Mutations in a minibinder against bacterial sortase

Target, bacterial sortase: MKINKVSKKEQLMSIENLAYQIWYEHYTPIIGEYQVAYMLKKFQSVEAMTEQIKNGFLYFLILDDNVPLGYMSVEPLHDTLFLSKFYVTEAERGKGYGRKMIAYLEALAQKKDLNKISLTVNKYNRESIAMYEKVGFVISGSVVKDIGEGFVMDDYQMEKLL

Starting minibinder: MAKKRIELTVRRREFEFDGRRWTVETITLWDVVDGEPPVPWAYFYKITAPDGTPYYFGRQPSADPTDEQLAALVRRKLQ

Folding the sequences together gives this model.
């Protein structure tokens, strides 16, 4: 398994393709096809990720034998590493990649002298919540985010102290 | 600045796989700007097995897949 920090267009195209596959498959039963399409365009297009990187986000591509199998993005904020995206393809879930990816982020946060990792997760995304709890995150609150066009995300906040 | 919105269209057909009838819904995602023709930017497929089980395939190459392309997707999902 390899974790690469990425910023070039070709690498971001690999993440875009993963996102379009993973999000359509996973979220469509939860939030519907239109909201998935809107959010993919707004947040996970090459153009959107390029702008996020300019604004301080870090993007990572996860590969095994040069095959993309996941991606994640984080934003360092004051004393917190905010985990914005954290995805593994369906075929590669349950193989321990998530734990290895979190361990990488813990090392990154410690190297940057950050005190915790935090995230938000849709409260109906039960599989992701369970996974985060298994790796040591706890629910610390709730948040509603207005993401435009009348859509909102009704999320739990979760944290892992380092 | 001209407002952009997303619209979806769905085309539905049957195809044969492994001697049985399957259904595909090809979803085209359009960028729409007033006064301009719609521009497609992504294709998703929802493939429904004979027993009603749905399979979702994000970002596909076209709105008009062949039966061979659909069969390949189903084979990968079932293995």

None of these binders was made or assayed, so every structure and binding effect below is a prediction.

Variant 1. Binder Gly58, in strand 4, was changed to Asp, and the modelled interface was plausibly far less stable. Gly58 had grazed target Tyr20, Gln21 and Tyr24, whereas the variant could not be docked reliably. A charged side chain may not have fitted where the backbone ran so close to the target helix.

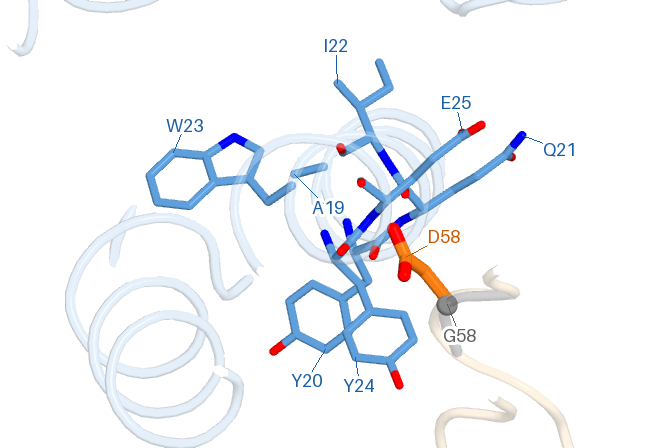
Gly58 to Asp, overlaid on the parent pose near target Tyr20, Gln21 and Tyr24, with the old side chain gray, the new one orange and target residues blue. These views use one predicted model apiece and draw its polar contacts as dashes; the description keeps to bonds found in a majority of the models.

Variant 2. With Leu8 to Gly and Arg59 to Gly, the binder was expected to bind much worse. Leu8 in strand 1 had rested on target Glu33 and Tyr34, while loop residue Arg59 had formed a salt bridge with target Glu16 and leaned on Tyr20. Both side chains were gone and no dependable pose emerged, but their contributions could not be separated.

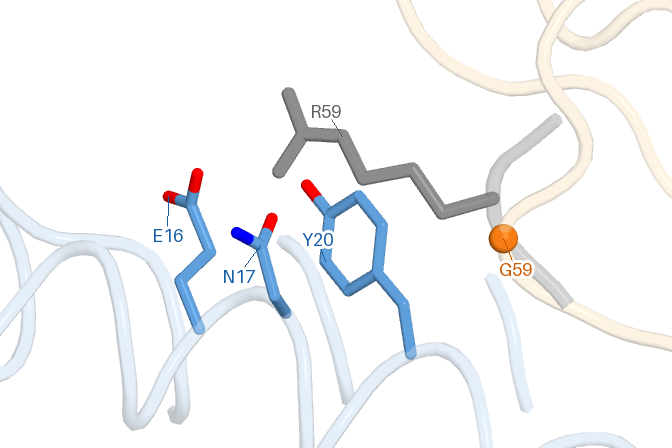
Arg59 to Gly, with target Glu16, Asn17 and Tyr20.

Variant 3. After Lys77 to Glu, in helix 1, predicted recognition about equalled that of the parent sequence. The charge reversal removed a salt bridge to target Glu90. The pose shifted, bringing binder Ile27 onto target Tyr24 and taking binder Tyr56 off target Pro29. The bridge seemed dispensable, perhaps because the repacking compensated. The starting design remained the parent sequence.

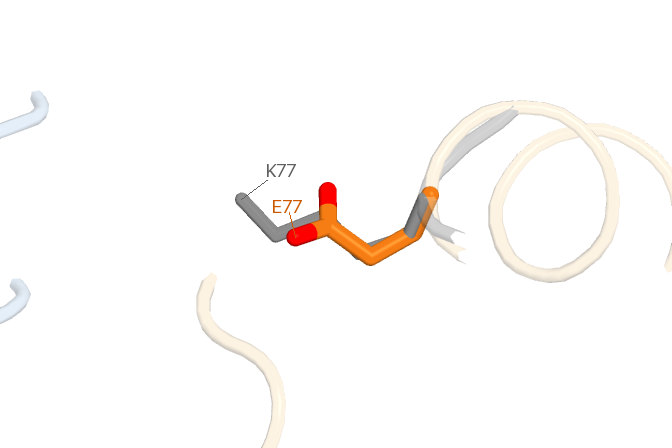
Lys77 to Glu, with the old binder overlaid on the new pose and no target residue near enough to draw.

Variant 4. According to the prediction, Leu29 to Phe with Trp41 to Phe left binding essentially unchanged. In strand 2, Phe29 kept the contact with target Ala37 and added Glu33. In strand 3, the smaller ring of Phe41 held target Tyr20 and Lys41 but let go of Ala37. Gains and losses may have cancelled, and neither mutation was kept.

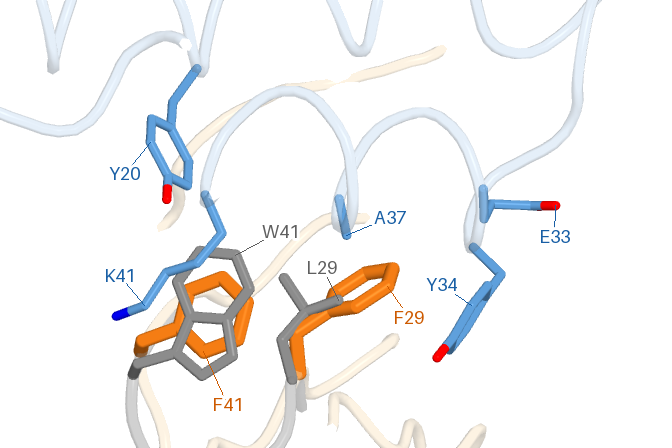
Trp41 to Phe and Leu29 to Phe, with target Tyr20, Glu33, Ala37 and Lys41.

Variant 5. The modelled interface after Lys46 to Leu and Tyr56 to Phe was plausibly much weaker. Lys46 in strand 3 had only brushed target Tyr24, while Tyr56 in strand 4 had covered target Tyr24, Glu25, Thr28 and Pro29. The variant's placement was uncertain. Losing either the tyrosine hydroxyl or the lysine charge could have mattered beside this partly polar patch.

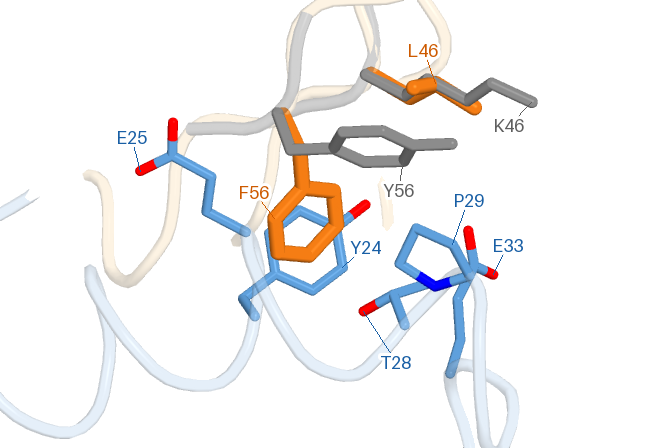
Tyr56 to Phe and Lys46 to Leu, overlaid on the parent pose near target Tyr24, Glu25, Thr28, Pro29 and Glu33.

Variant 6. The variant carrying Ile27 to Val and Phe44 to Ala was predicted to bind worse. Ile27 in strand 2 had lightly touched target Tyr24 and Glu33, and Phe44 in strand 3 had lain against target Tyr24 and Leu40. No convincing complex formed in the model. Trimming both together may have left too little nonpolar surface here.

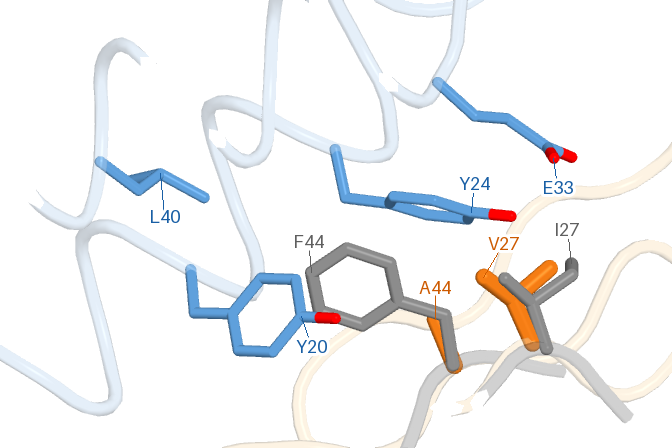
Phe44 to Ala and Ile27 to Val, with target Tyr20, Tyr24, Glu33 and Leu40.

Variant 7. With Asp31 to Glu, in strand 2, predicted recognition was poorer than in the parent sequence. Asp31 had formed a salt bridge with target Lys41, and the variant lacked a trustworthy pose. Since the charge was conserved, the longer, more flexible side chain probably positioned its carboxylate less well.

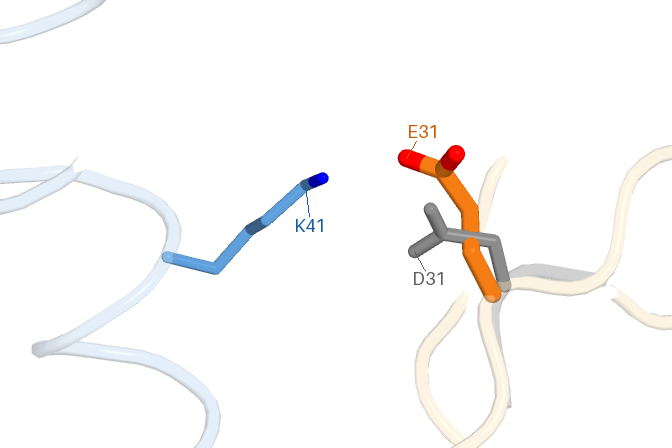
Asp31 to Glu, with target Lys41.

Variant 8. Ile6 to Thr with Leu29 to Met was predicted to weaken binding. Ile6 in strand 1 had made a backbone hydrogen bond to target Tyr34 and nestled against Tyr38 and Lys41, while Leu29 had touched target Ala37. The new pose was unresolved. Smaller, polar threonine might suit that aromatic surface poorly, although neither mutation was tested alone.

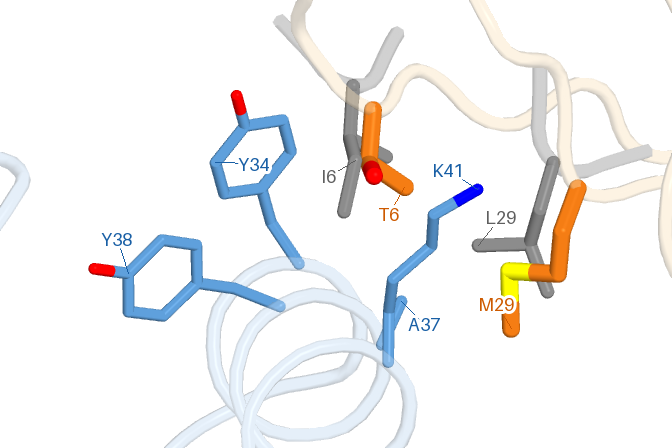
Ile6 to Thr and Leu29 to Met, with target Tyr34, Ala37, Tyr38 and Lys41.

Variant 9. After Lys4 to Gln, in strand 1, the computed interface was plausibly as stable as before. Lys4 had made no lasting contact, and Gln4 only skimmed target Lys41, suggesting a peripheral position. The parent sequence was still the starting design.

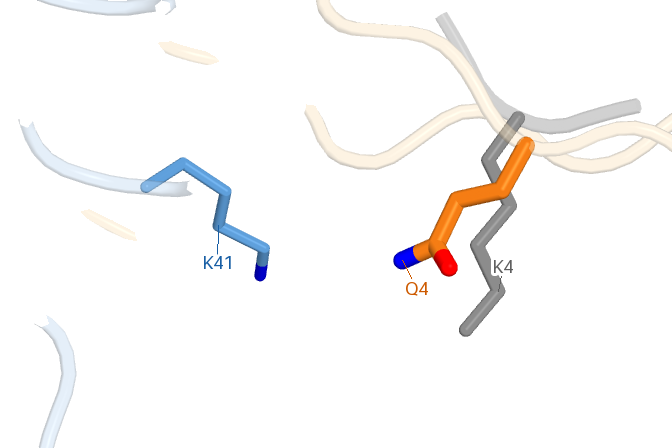
Lys4 to Gln, with target Lys41.

Variant 10. With Leu29 to Met and Arg59 to Leu, the binder was expected to bind better. Flexible Met29 reached target Glu33 as well as Ala37. Leu59 gave up the salt bridge to target Glu16 and settled against Asn17, Tyr20 and Gln21, while the backbone of binder Gly58 gained a hydrogen bond to target Glu25. A closer fit may have outweighed the lost ion pair. Both mutations entered the parent sequence.

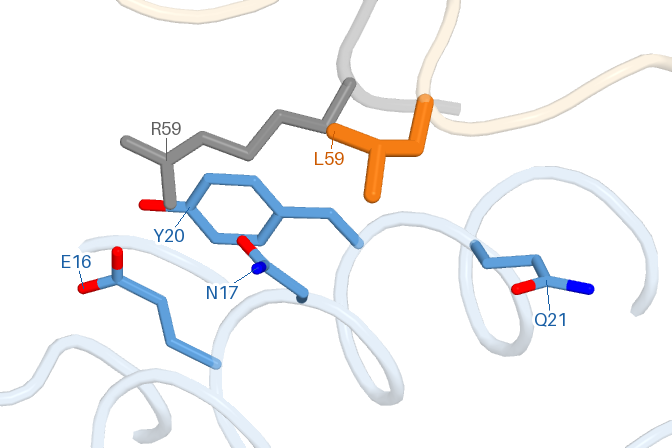
Arg59 to Leu, with target Glu16, Asn17, Tyr20 and Gln21.

Variant 11. For Ile6 to Leu with Trp41 to Phe, modelled recognition matched that of the parent sequence. Leu6 still met target Tyr34, Ala37 and Tyr38, but lost Lys41 and the backbone hydrogen bond to Tyr34. Phe41 released target Ala37, while binder Ala42 gained contact with target Tyr20. These conservative hydrophobic swaps seemed tolerated, but were not carried forward.

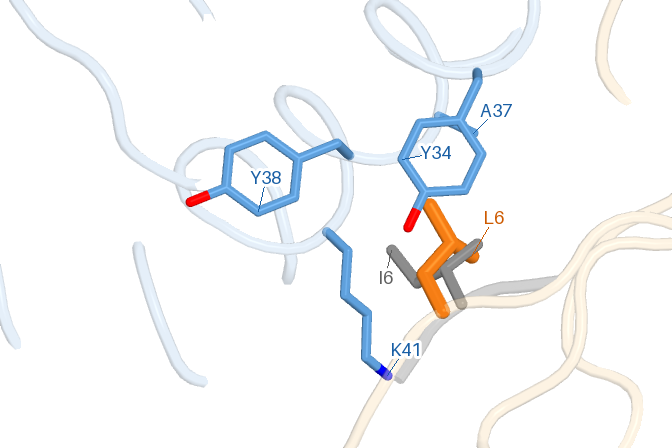
Ile6 to Leu, with target Tyr34, Ala37, Tyr38 and Lys41.

Variant 12. The Phe44 to Ala variant was predicted to bind better than the parent sequence. Phe44 had contacted target Tyr20 and Tyr24, and Ala44 kept only Tyr24. However, binder Met29 moved from target Glu33 to Tyr24, and binder Trp41 reached target Leu40. Removing the ring apparently let its neighbours close in. Unlike in variant 6, the binder had Ile27, Met29 and Leu59, so the effect may have depended on context. Ala44 was kept.

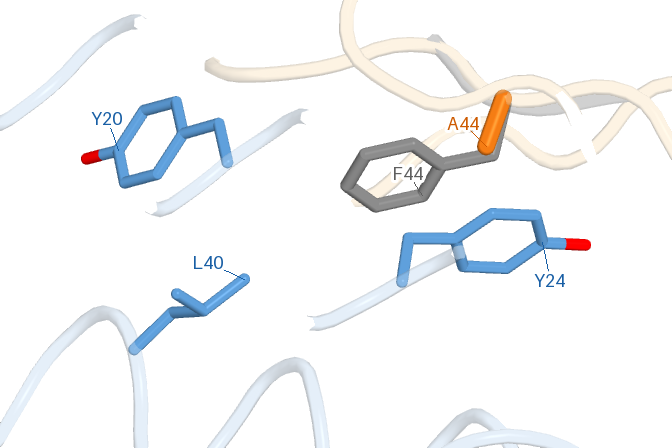
Phe44 to Ala, with target Tyr20, Tyr24 and Leu40.

Variant 13. The modelled interface after Leu59 to Asp was plausibly far less stable. Leu59 had lain on target Asn17, Tyr20 and Gln21, whereas the variant found no well-defined position. A carboxylate would be costly to shield from water there, and may have been repelled by target Glu16.

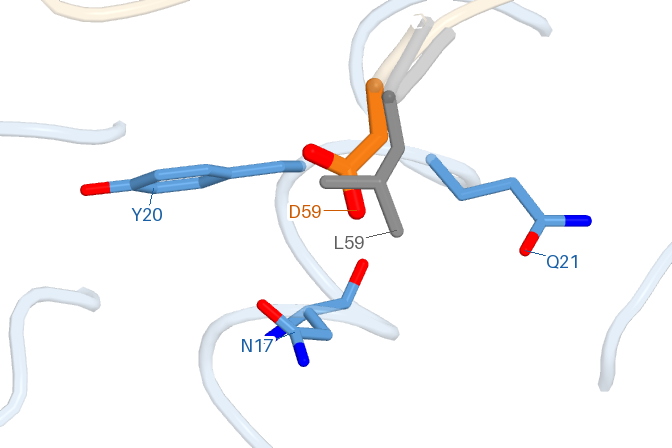
Leu59 to Asp, overlaid on the parent pose near target Asn17, Tyr20 and Gln21.

Variant 14. The variant with Leu8 to Tyr and Phe57 to Pro was expected to bind much worse. Leu8 had sat against target Glu33 and Tyr34, and Phe57 in strand 4 had made glancing contact with target Tyr24 and Glu25. The docking became unreliable. Tyrosine may have crowded the site, or proline, which lacks a backbone NH, may have disrupted the binder's sheet.

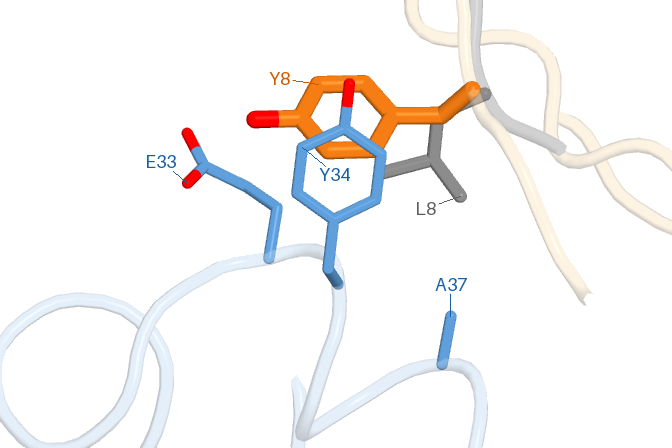
Leu8 to Tyr, with target Glu33, Tyr34 and Ala37.

Variant 15. With Trp41 to Phe and Leu59 to Gly, predicted recognition improved over the parent sequence. Phe41 retained target Tyr20, Ala37 and Lys41 but lost Leu40, and binder Asp31 now packed against target Lys41. Gly59 only grazed target Asn17, Tyr20 and Gln21, and binder Gly58 lost its hydrogen bond to target Glu25. These mostly thinner contacts did not explain the gain. Both mutations were kept, and they showed that Gly59, also present in variant 2, could be accommodated.

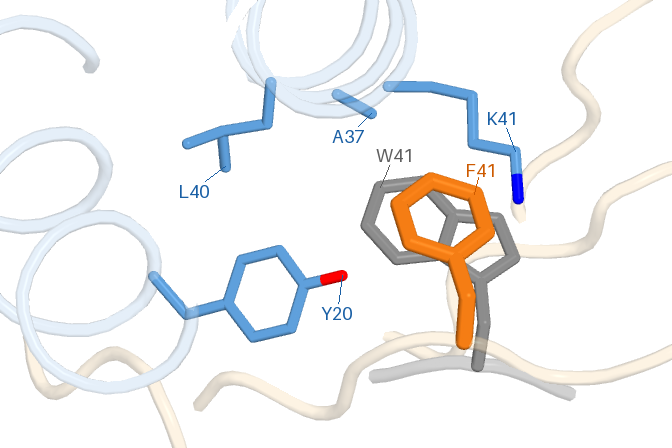
Trp41 to Phe, with target Tyr20, Ala37, Leu40 and Lys41.

Variant 16. Glu7 to Gly with Ala44 to Trp was predicted to weaken binding greatly. Position 7, in strand 1, lost its faint contact with target Tyr34. Trp44 hydrogen bonded to the backbone of target Tyr20 and spread over Tyr24, Glu33, Val36, Ala37 and Leu40. Meanwhile, binder Ile6 lost its hydrogen bond to target Tyr34, and binder Met29 and Asp31 lost packing. The indole may have displaced its neighbours, or glycine may have loosened the strand.

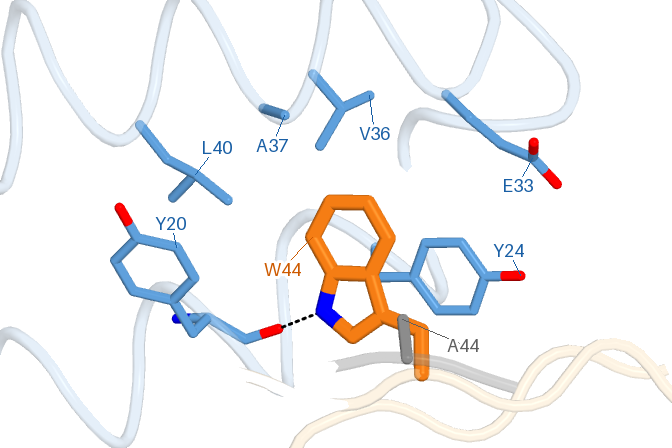
Ala44 to Trp, with target Tyr20, Tyr24, Glu33, Val36, Ala37 and Leu40.

Variant 17. After Ile6 to Phe and Gly59 to Arg, the computed interface was plausibly much less stable. Phe6 kept target Tyr34, Ala37 and Tyr38 but lost Lys41 and the backbone hydrogen bond. Arg59 formed a salt bridge with target Glu16 and a hydrogen bond to Asn17, yet binder Asp31 and Phe41 lost packing on target Lys41 and Ala37, respectively. The added bulk at either position may have unseated the sheet.

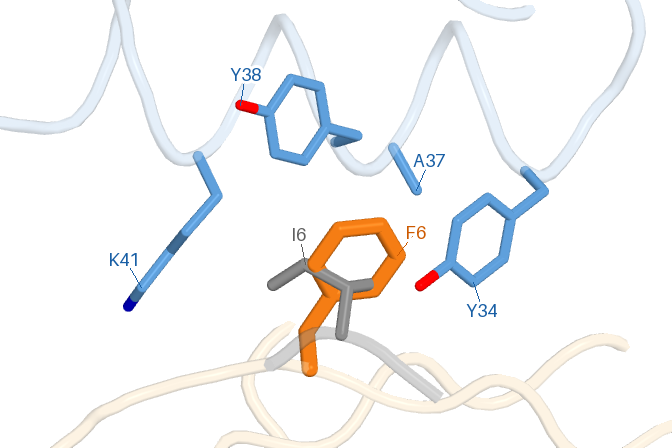
Ile6 to Phe, with target Tyr34, Ala37, Tyr38 and Lys41.

Variant 18. With Tyr56 to Phe and Lys77 to Tyr, the binder was predicted to bind far worse. Tyr56 had covered target Tyr24, Glu25, Thr28 and Pro29, Lys77 had paired with target Glu90, and the variant could not be placed with certainty. Variant 3 had tolerated losing that pair and variant 5 had also suffered with Phe56, so the missing hydroxyl was a reasonable but unproven cause.

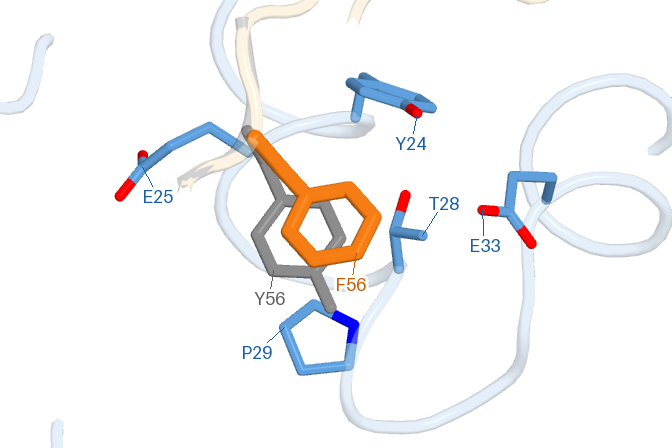
Tyr56 to Phe, overlaid on the parent pose near target Tyr24, Glu25, Thr28, Pro29 and Glu33.

The best design was variant 15, predicted to bind far better than the start and with a well-defined interface. It carried Leu29 to Met, Trp41 to Phe, Phe44 to Ala and Arg59 to Gly.

Final minibinder: MAKKRIELTVRRREFEFDGRRWTVETITMWDVVDGEPPVPFAYAYKITAPDGTPYYFGGQPSADPTDEQLAALVRRKLQ

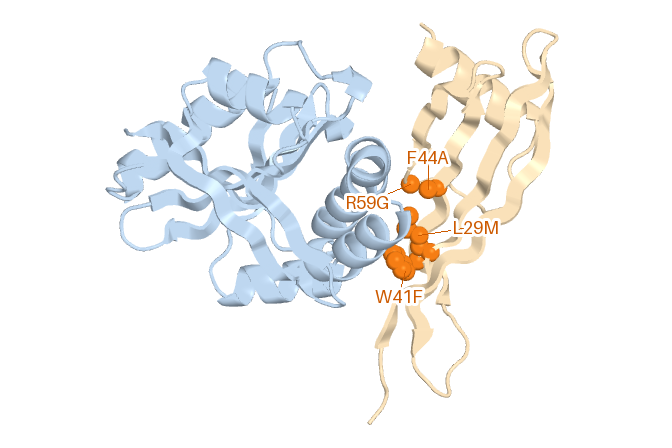
The final complex, with the target pale blue, the binder pale orange and side chains that differ from the start as orange spheres.

Against this target, the predictions favored moderately sized hydrophobic side chains laid across its helices. Binder position 6 suited Ile, or possibly Leu, against target Tyr34, Ala37 and Tyr38, with Leu8 beside target Glu33 and Tyr34. Binder Met29, Phe41, Ala42 and Ala44 together covered target Tyr20, Tyr24, Ala37 and Lys41, with a small residue preferred at 44 in this setting. Binder Tyr56 was favored over the target patch of Tyr24, Glu25, Thr28 and Pro29, and the short Asp31 opposite target Lys41. The salt bridges to target Glu16 and Glu90 appeared optional, and the binder loop did best with Gly58 followed by an uncharged residue.

The predictions disfavored Asp at binder position 58 or 59 and Glu at 31. Thr or Phe at 6, Gly at 7, Gly or Tyr at 8, Trp at 44, Phe at 56 and Pro at 57 also warranted caution, although each was seen only alongside another mutation. Extra contacts from a large side chain were no guarantee of better predicted binding.